Reading an antibody interface through a series of mutants

The target is a pyridoxamine 5'-phosphate oxidase-like domain-containing protein from Lactobacillaceae, possibly just one domain of it: MEQNGLEKVFDGANKLAYATSIDGIPNLRIVNFVWEKETPNIIYFASVRDSKGVQEFLSSEKIAFSTVPEEGNAHVASNNAVGIASKRTLAEMKDKFLADVPDFDKVLALIGDQLDVYEIHIQSTEADLGLGNGTKQVKF

The starting binder is an antibody Fv, with heavy and light variable domains: VH: QVQLVQSGAEVKKPGASVKVSCKASGYIFIKYYINWVRQAPGQGLEWMGEIFPVDADTYYDEKFQGRVTMTRDTSISTAYMELSRLRSDDTAVYYCARFDVPRLGGFDYWGQGTTVTVSS VL: DIQMTQSPSFLSASVGDRVTITCRASQSVYNNLAWYQQKPEKAPKRLIYKASNLDSGVPSRFSGSGSGTEFTLTISSLQPEDFATYYCQQYKSNPSTFGQGTKLEIK

Numbering is sequential along each chain and follows no antibody convention. Binder residues are marked heavy or light. All structures and outcomes here are predictions, with no binding measurements behind them.

The site centres on a target strand, Val82 to Ala85, and the following loop, which carries Lys87. Heavy Lys31 hydrogen-bonds to the backbone of target Phe57, Leu58, Ser60 and Gly83, while heavy Ile28 rests against target Glu61. Heavy Tyr33, Phe52, Val54 and Val101 cover the strand. Target Lys87 forms a salt bridge with heavy Glu50 and lies against heavy Tyr33, Phe99 and Leu104. Elsewhere, heavy Asp55 hydrogen-bonds to target Asn41 and His121, and light Lys92 pairs with target Glu92. Each mutant is built on, and compared with, the current lead, which at first is the starting design.

The first mutant combines heavy p.Lys31Val and p.Phe52Ser, and is expected to hurt badly. No reliable pose emerges, so we can reason only from what is removed. Valine cannot make the lysine's hydrogen bonds to the target backbone, and serine offers little in place of a ring lying on target Ile84 and His121. Either loss could be responsible.

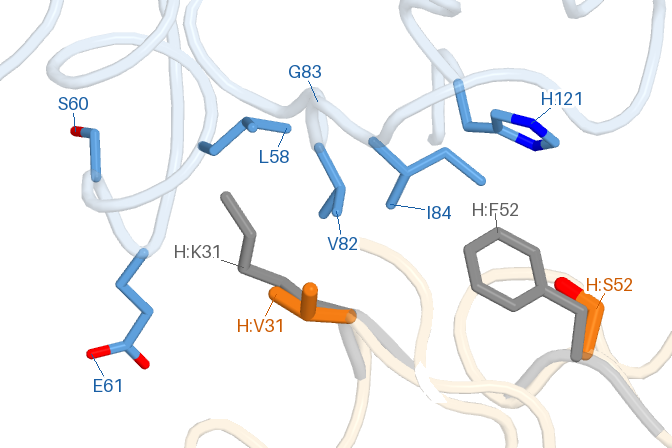
Heavy p.Lys31Val and p.Phe52Ser are laid onto the earlier pose, with old side chains gray, new ones orange and target residues, including Leu58, Gly83 and Ile84, blue. Here and below, any dashes link polar atoms that lie close in one sampled model; the text follows the consensus of the predictions, so the two can differ.

On its own, heavy p.Ile28Lys is expected to hurt greatly. The isoleucine lies against target Glu61, so a lysine might seem to offer a salt bridge, yet the complex can no longer be placed with confidence. A nearby opposite charge is apparently not enough to justify a long, flexible side chain.

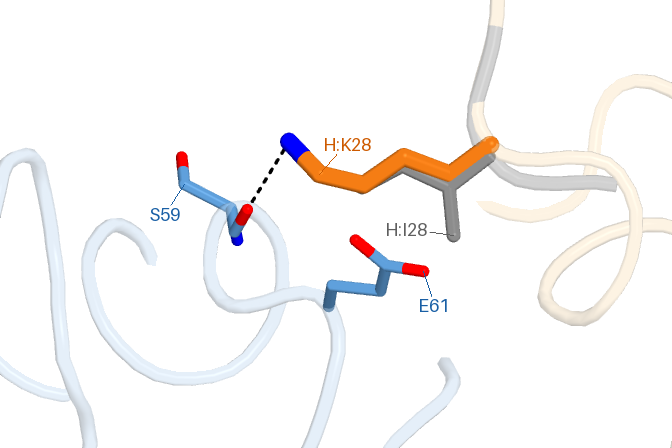
Heavy p.Ile28Lys is shown beside target Ser59 and Glu61.

Heavy p.Asp55Ser is expected to make little difference. The hydrogen bonds to target Asn41 and His121 disappear, and serine only grazes Asn41. Polar groups give up bonds to water when they bond to each other, which may be why these contacts seem worth so little.

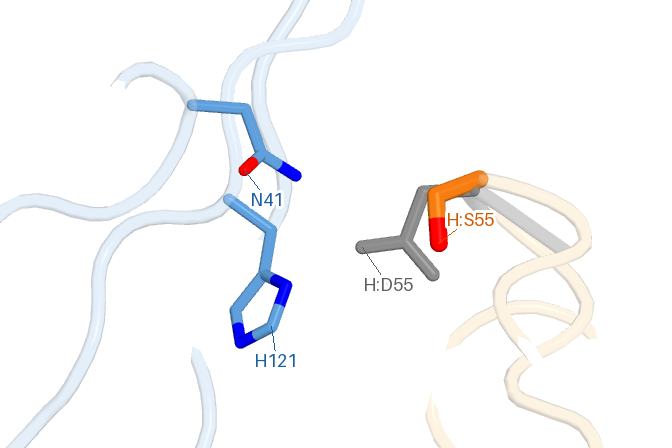
Heavy p.Asp55Ser appears with target Asn41 and His121.

Together, heavy p.Ile28Asn and p.Val101Trp are expected to hurt. Asparagine finds a hydrogen bond to the backbone of target Glu61, and tryptophan reaches target Leu58 while still covering Ile84 and Ala85. However, heavy Lys31 loses its bond to target Phe57, heavy Tyr33 leaves target Lys87, and heavy Leu104 leaves target Ser86. The new contacts may come at the price of unsettling their neighbours.

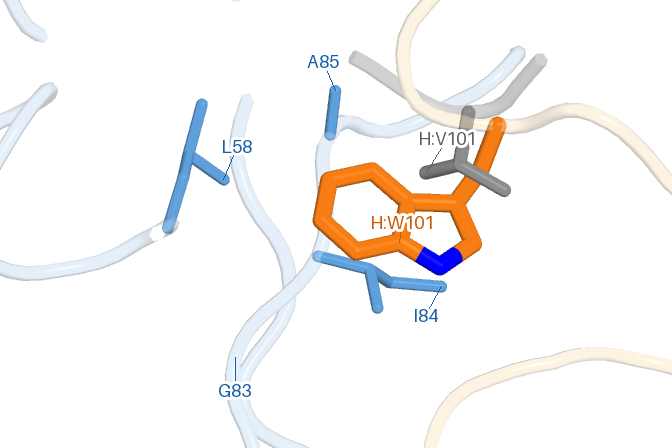
Heavy p.Val101Trp is drawn among target Leu58, Gly83, Ile84 and Ala85.

With heavy p.Leu104Ile and light p.Lys92Val, predicted binding stays about level. The leucine spans target Ala85, Ser86 and Lys87, whereas isoleucine meets only Ala85, and valine gives up the salt bridge to target Glu92. Neither the wider packing nor that charge pair appears essential here.

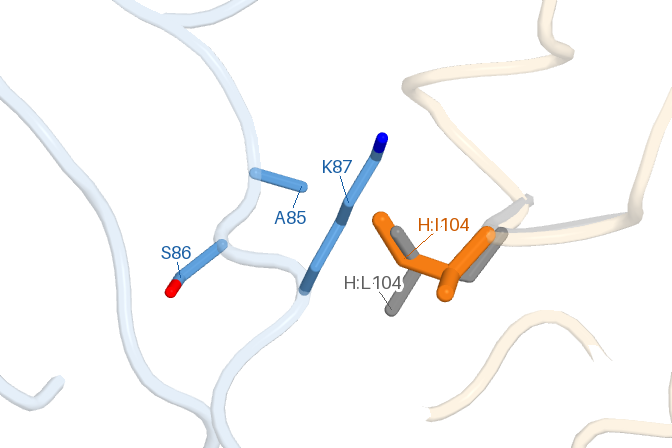
Heavy p.Leu104Ile is shown with target Ala85, Ser86 and Lys87.

Pairing heavy p.Phe99Ser with heavy p.Pro102Gln is expected to hurt severely, and leaves no trustworthy pose. The phenylalanine lies against target Lys87, while the proline has no steady target contact. Proline restricts the backbone, though, so a change in the shape of the third heavy-chain binding loop is as plausible a cause as the missing ring.

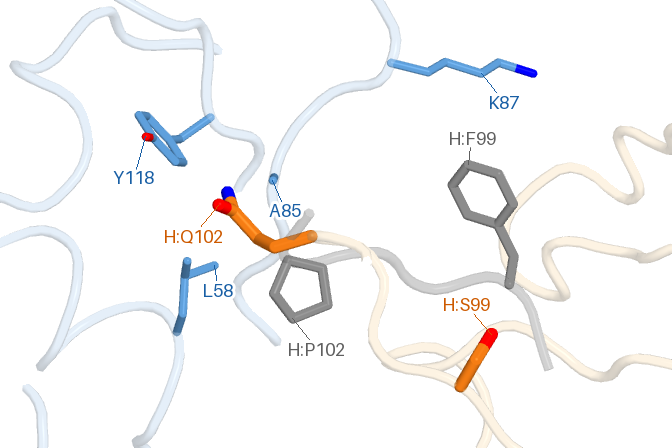
Heavy p.Phe99Ser and p.Pro102Gln appear with target Leu58, Ala85, Lys87 and Tyr118.

The next mutant carries heavy p.Pro102Thr and light p.Lys92Val, which are expected to hurt a great deal. Again the pose is uncertain. Losing the salt bridge to target Glu92 was tolerated in an earlier pairing, so suspicion falls on the proline and its likely role in shaping the loop, although it is not tested alone.

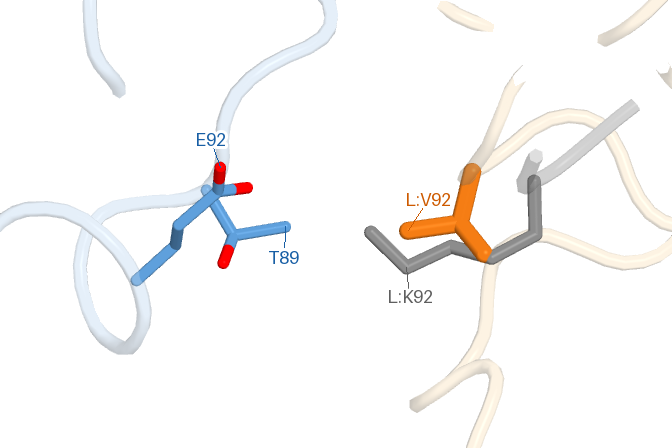
Light p.Lys92Val is drawn near target Thr89 and Glu92.

Heavy p.Val101Leu with light p.Ser96Tyr is expected to help. Leucine keeps the contacts with target Ile84 and Ala85 and extends to Lys87. Tyrosine hydrogen-bonds to that same lysine, where the short serine had no lasting contact. Heavy Ile28 and Pro102 also gain contacts with target Ser59 and Leu58, respectively, while heavy Val54, Asp55 and Phe99 lose theirs with target Gln123, His121 and Lys87. The credit cannot be divided, and both replacements pass into the current lead.

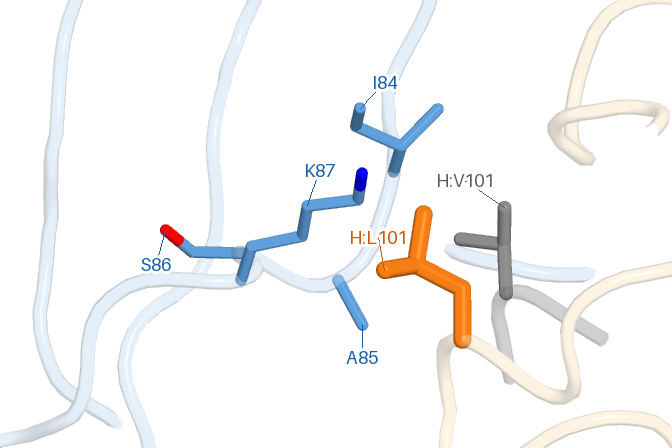
Heavy p.Val101Leu is shown along target Ile84 to Lys87.

Introducing heavy p.Tyr33Glu and p.Leu101Tyr is expected to hurt sharply. Glutamate trades packing against target Lys87 for a salt bridge, and the new tyrosine touches target Ile84 and Lys87 but not Ala85. The recently gained contacts with target Ser59 and Leu58 vanish, though others return. Since heavy Glu50 is already there to pair with the lysine, a second acid may add little, and the bulkier ring may fit poorly.

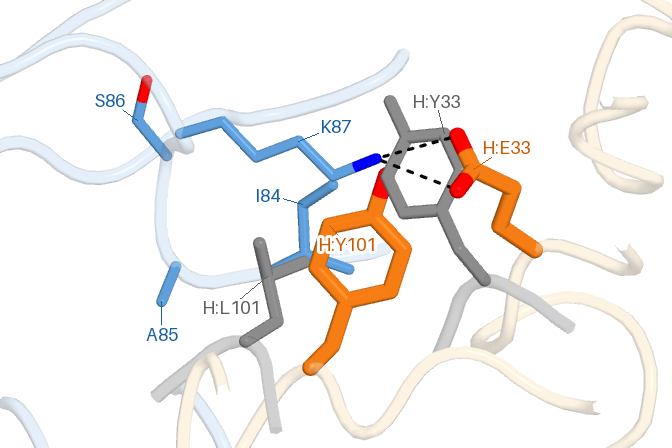
Heavy p.Tyr33Glu and p.Leu101Tyr appear beside target Ile84 to Lys87.

A single replacement, light p.Asn32Gln, is expected to help. Asparagine makes no steady target contact, and glutamine, one methylene longer, just brushes target Thr89. So faint a contact does not really explain the gain. The glutamine joins the current lead.

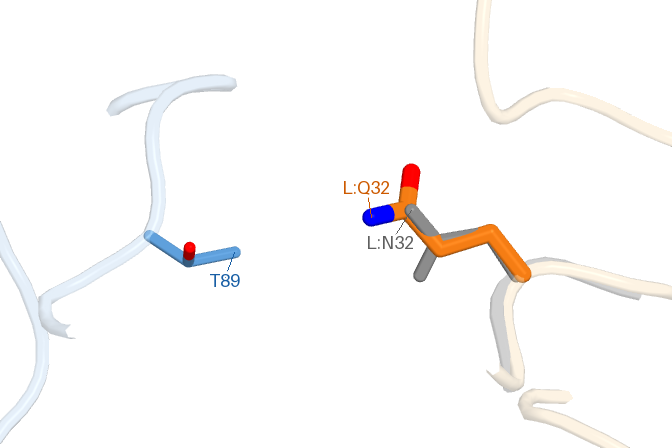
Light p.Asn32Gln is drawn with target Thr89.

Taken alone, heavy p.Leu101Tyr is expected to hurt badly. Leucine fits against target Ile84, Ala85 and Lys87, but with tyrosine there is no dependable pose. This time the effect belongs to one replacement, and it suggests that a large, rigid ring is hard to accommodate against the strand. The earlier tryptophan mutant is consistent with that reading.

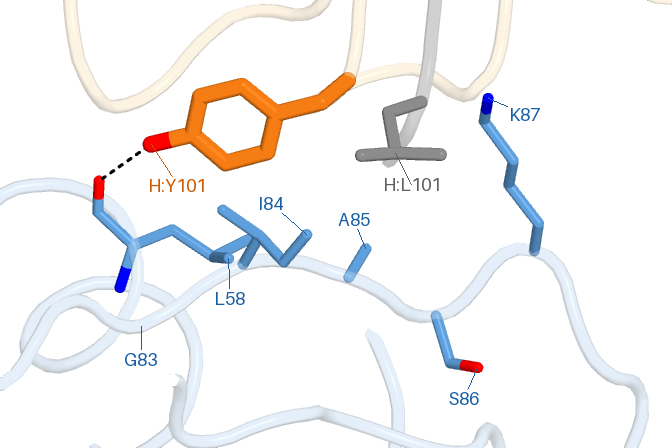
Heavy p.Leu101Tyr is shown with target Leu58 and Gly83 to Lys87.

Heavy p.Tyr33Thr and light p.Tyr96His are jointly expected to hurt greatly. Both tyrosines engage target Lys87, the heavy one by packing and the light one by a hydrogen bond. The mutant has no reliable pose, perhaps because two smaller side chains leave the lysine poorly enclosed.

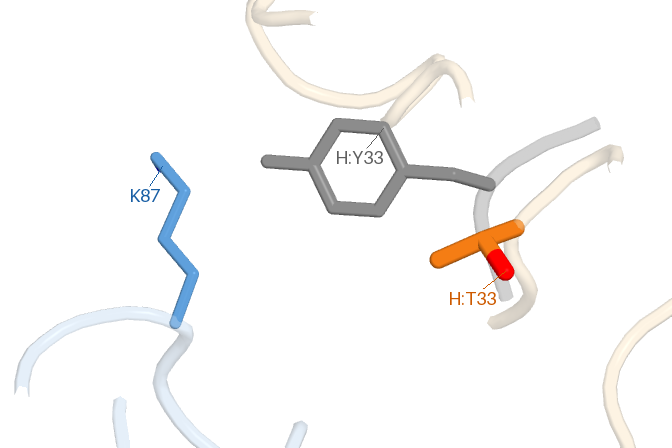
Heavy p.Tyr33Thr appears next to target Lys87.

The combination of heavy p.Ile28Ala and light p.Tyr96Glu is expected to hurt severely. Alanine loses the contacts with target Ser59 and Glu61. Glutamate turns the hydrogen bond to target Lys87 into a salt bridge, and heavy Phe99 touches that lysine again. Lost packing, the cost of burying another acid, or both could account for the result.

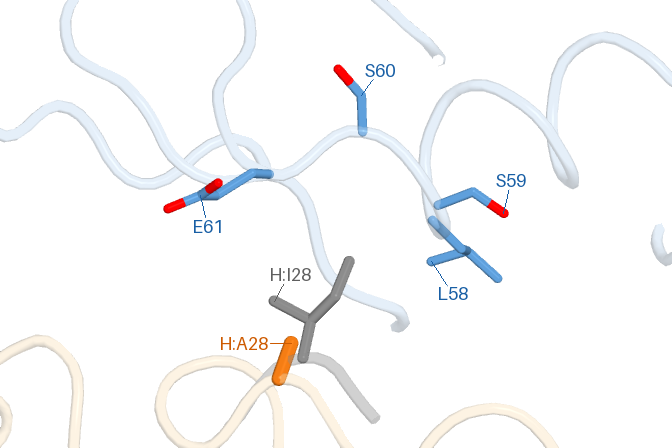
Heavy p.Ile28Ala is drawn beside target Leu58 to Glu61.

Next come heavy p.Phe52Leu and p.Leu101Ala, which together are expected to help. Each touches less than before: the new leucine keeps target Ile84 but loses His121, and alanine keeps only target Ala85. Meanwhile, heavy Lys31 gains packing against target Leu58 and Val82, and heavy Val54 meets target His121. Smaller side chains may let their neighbours settle closer to the target. Both are carried forward in the current lead.

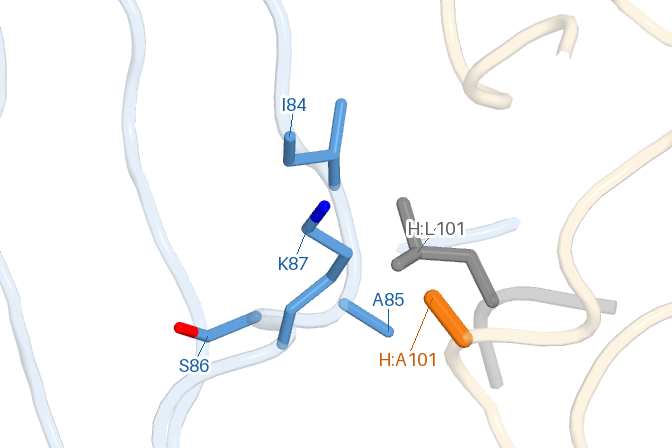
Heavy p.Leu101Ala is shown against target Ile84 to Lys87.

A mutant with heavy p.Tyr33Leu and p.Asp55Gln is expected to hurt. Leucine still lies against target Lys87, while glutamine exchanges a hydrogen bond to target His121 for glancing contacts with target Asn41 and His121 to Gln123. Since serine was tolerated at heavy position 55, the missing tyrosine ring is a reasonable suspect, but the longer glutamine could also be at fault.

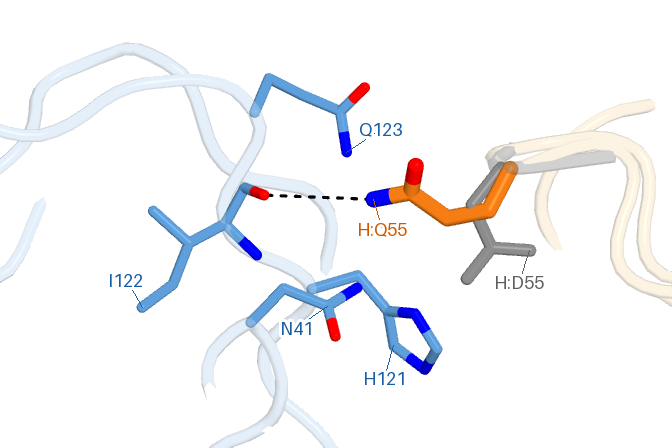
Heavy p.Asp55Gln appears with target Asn41, His121, Ile122 and Gln123.

Making heavy p.Ala101Val alongside heavy p.Leu104Ile is expected to hurt. The two positions keep their respective partners, target Ala85 and Lys87, but heavy Pro102 comes away from target Leu58. Light Lys50 also moves away from the like-charged target Arg49, without rescuing the mutant. Both new side chains branch close to the backbone, which may shift the loop.

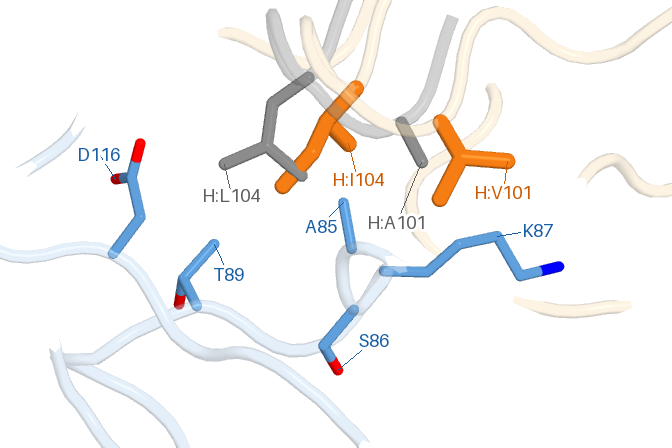
Heavy p.Ala101Val and p.Leu104Ile are drawn with target Ala85, Ser86, Lys87, Thr89 and Asp116.

From heavy p.Ile30Ala with light p.Tyr96His, no appreciable change is expected, and the current lead stays. Alanine gives up a contact with target Val82, while histidine preserves the hydrogen bond to target Lys87. Its tolerance here hints that heavy p.Tyr33Thr was the larger problem in the earlier histidine mutant, although the backgrounds differ.

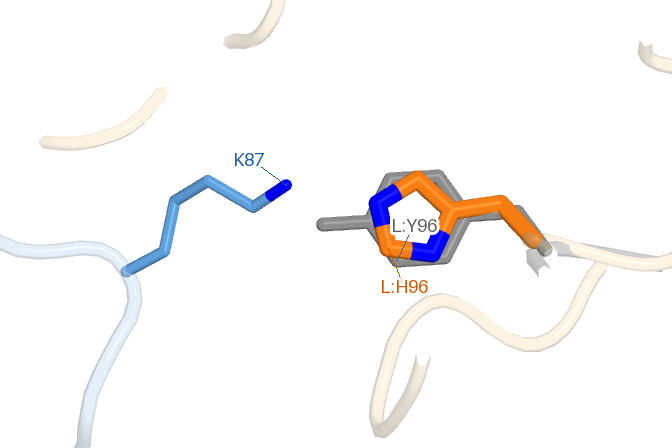
Light p.Tyr96His is shown beside target Lys87.

The best design of the series carries heavy p.Phe52Leu and p.Val101Ala with light p.Asn32Gln and p.Ser96Tyr, and its predicted binding ranks far above that of the start. Its sequence is: VH: QVQLVQSGAEVKKPGASVKVSCKASGYIFIKYYINWVRQAPGQGLEWMGEILPVDADTYYDEKFQGRVTMTRDTSISTAYMELSRLRSDDTAVYYCARFDAPRLGGFDYWGQGTTVTVSS VL: DIQMTQSPSFLSASVGDRVTITCRASQSVYNQLAWYQQKPEKAPKRLIYKASNLDSGVPSRFSGSGSGTEFTLTISSLQPEDFATYYCQQYKSNPYTFGQGTKLEIK

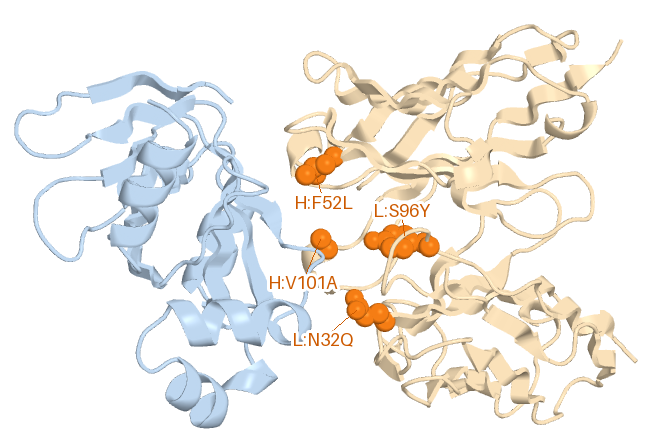
The whole final complex shows the target in pale blue, the binder in pale orange and the side chains that differ from the start as orange spheres.

For this target, the predictions favor a binder that holds two places. At one, heavy Lys31 bonds to the target backbone, with hydrophobic heavy Ile28 alongside. At the other, target Lys87 is paired with heavy Glu50, enclosed by heavy Tyr33, Phe99 and Leu104, and offered a neutral hydrogen-bond partner, tyrosine or perhaps histidine, at light position 96. Along the target strand, they favor modest nonpolar side chains, with heavy Leu52 and Ala101 as the best pair tried, and they favor keeping heavy Pro102. Light Gln32 is also preferred, for unclear reasons.

Heavy Ile30, heavy Asp55 and light Lys92 appear more forgiving. The clearest things to avoid are lysine at heavy position 28 and tyrosine at heavy position 101. Paired replacements also caution against removing the rings around target Lys87 or adding more acids beside it. Overall, the predictions favor side chains that leave their neighbours well seated, even when they touch less of the target themselves.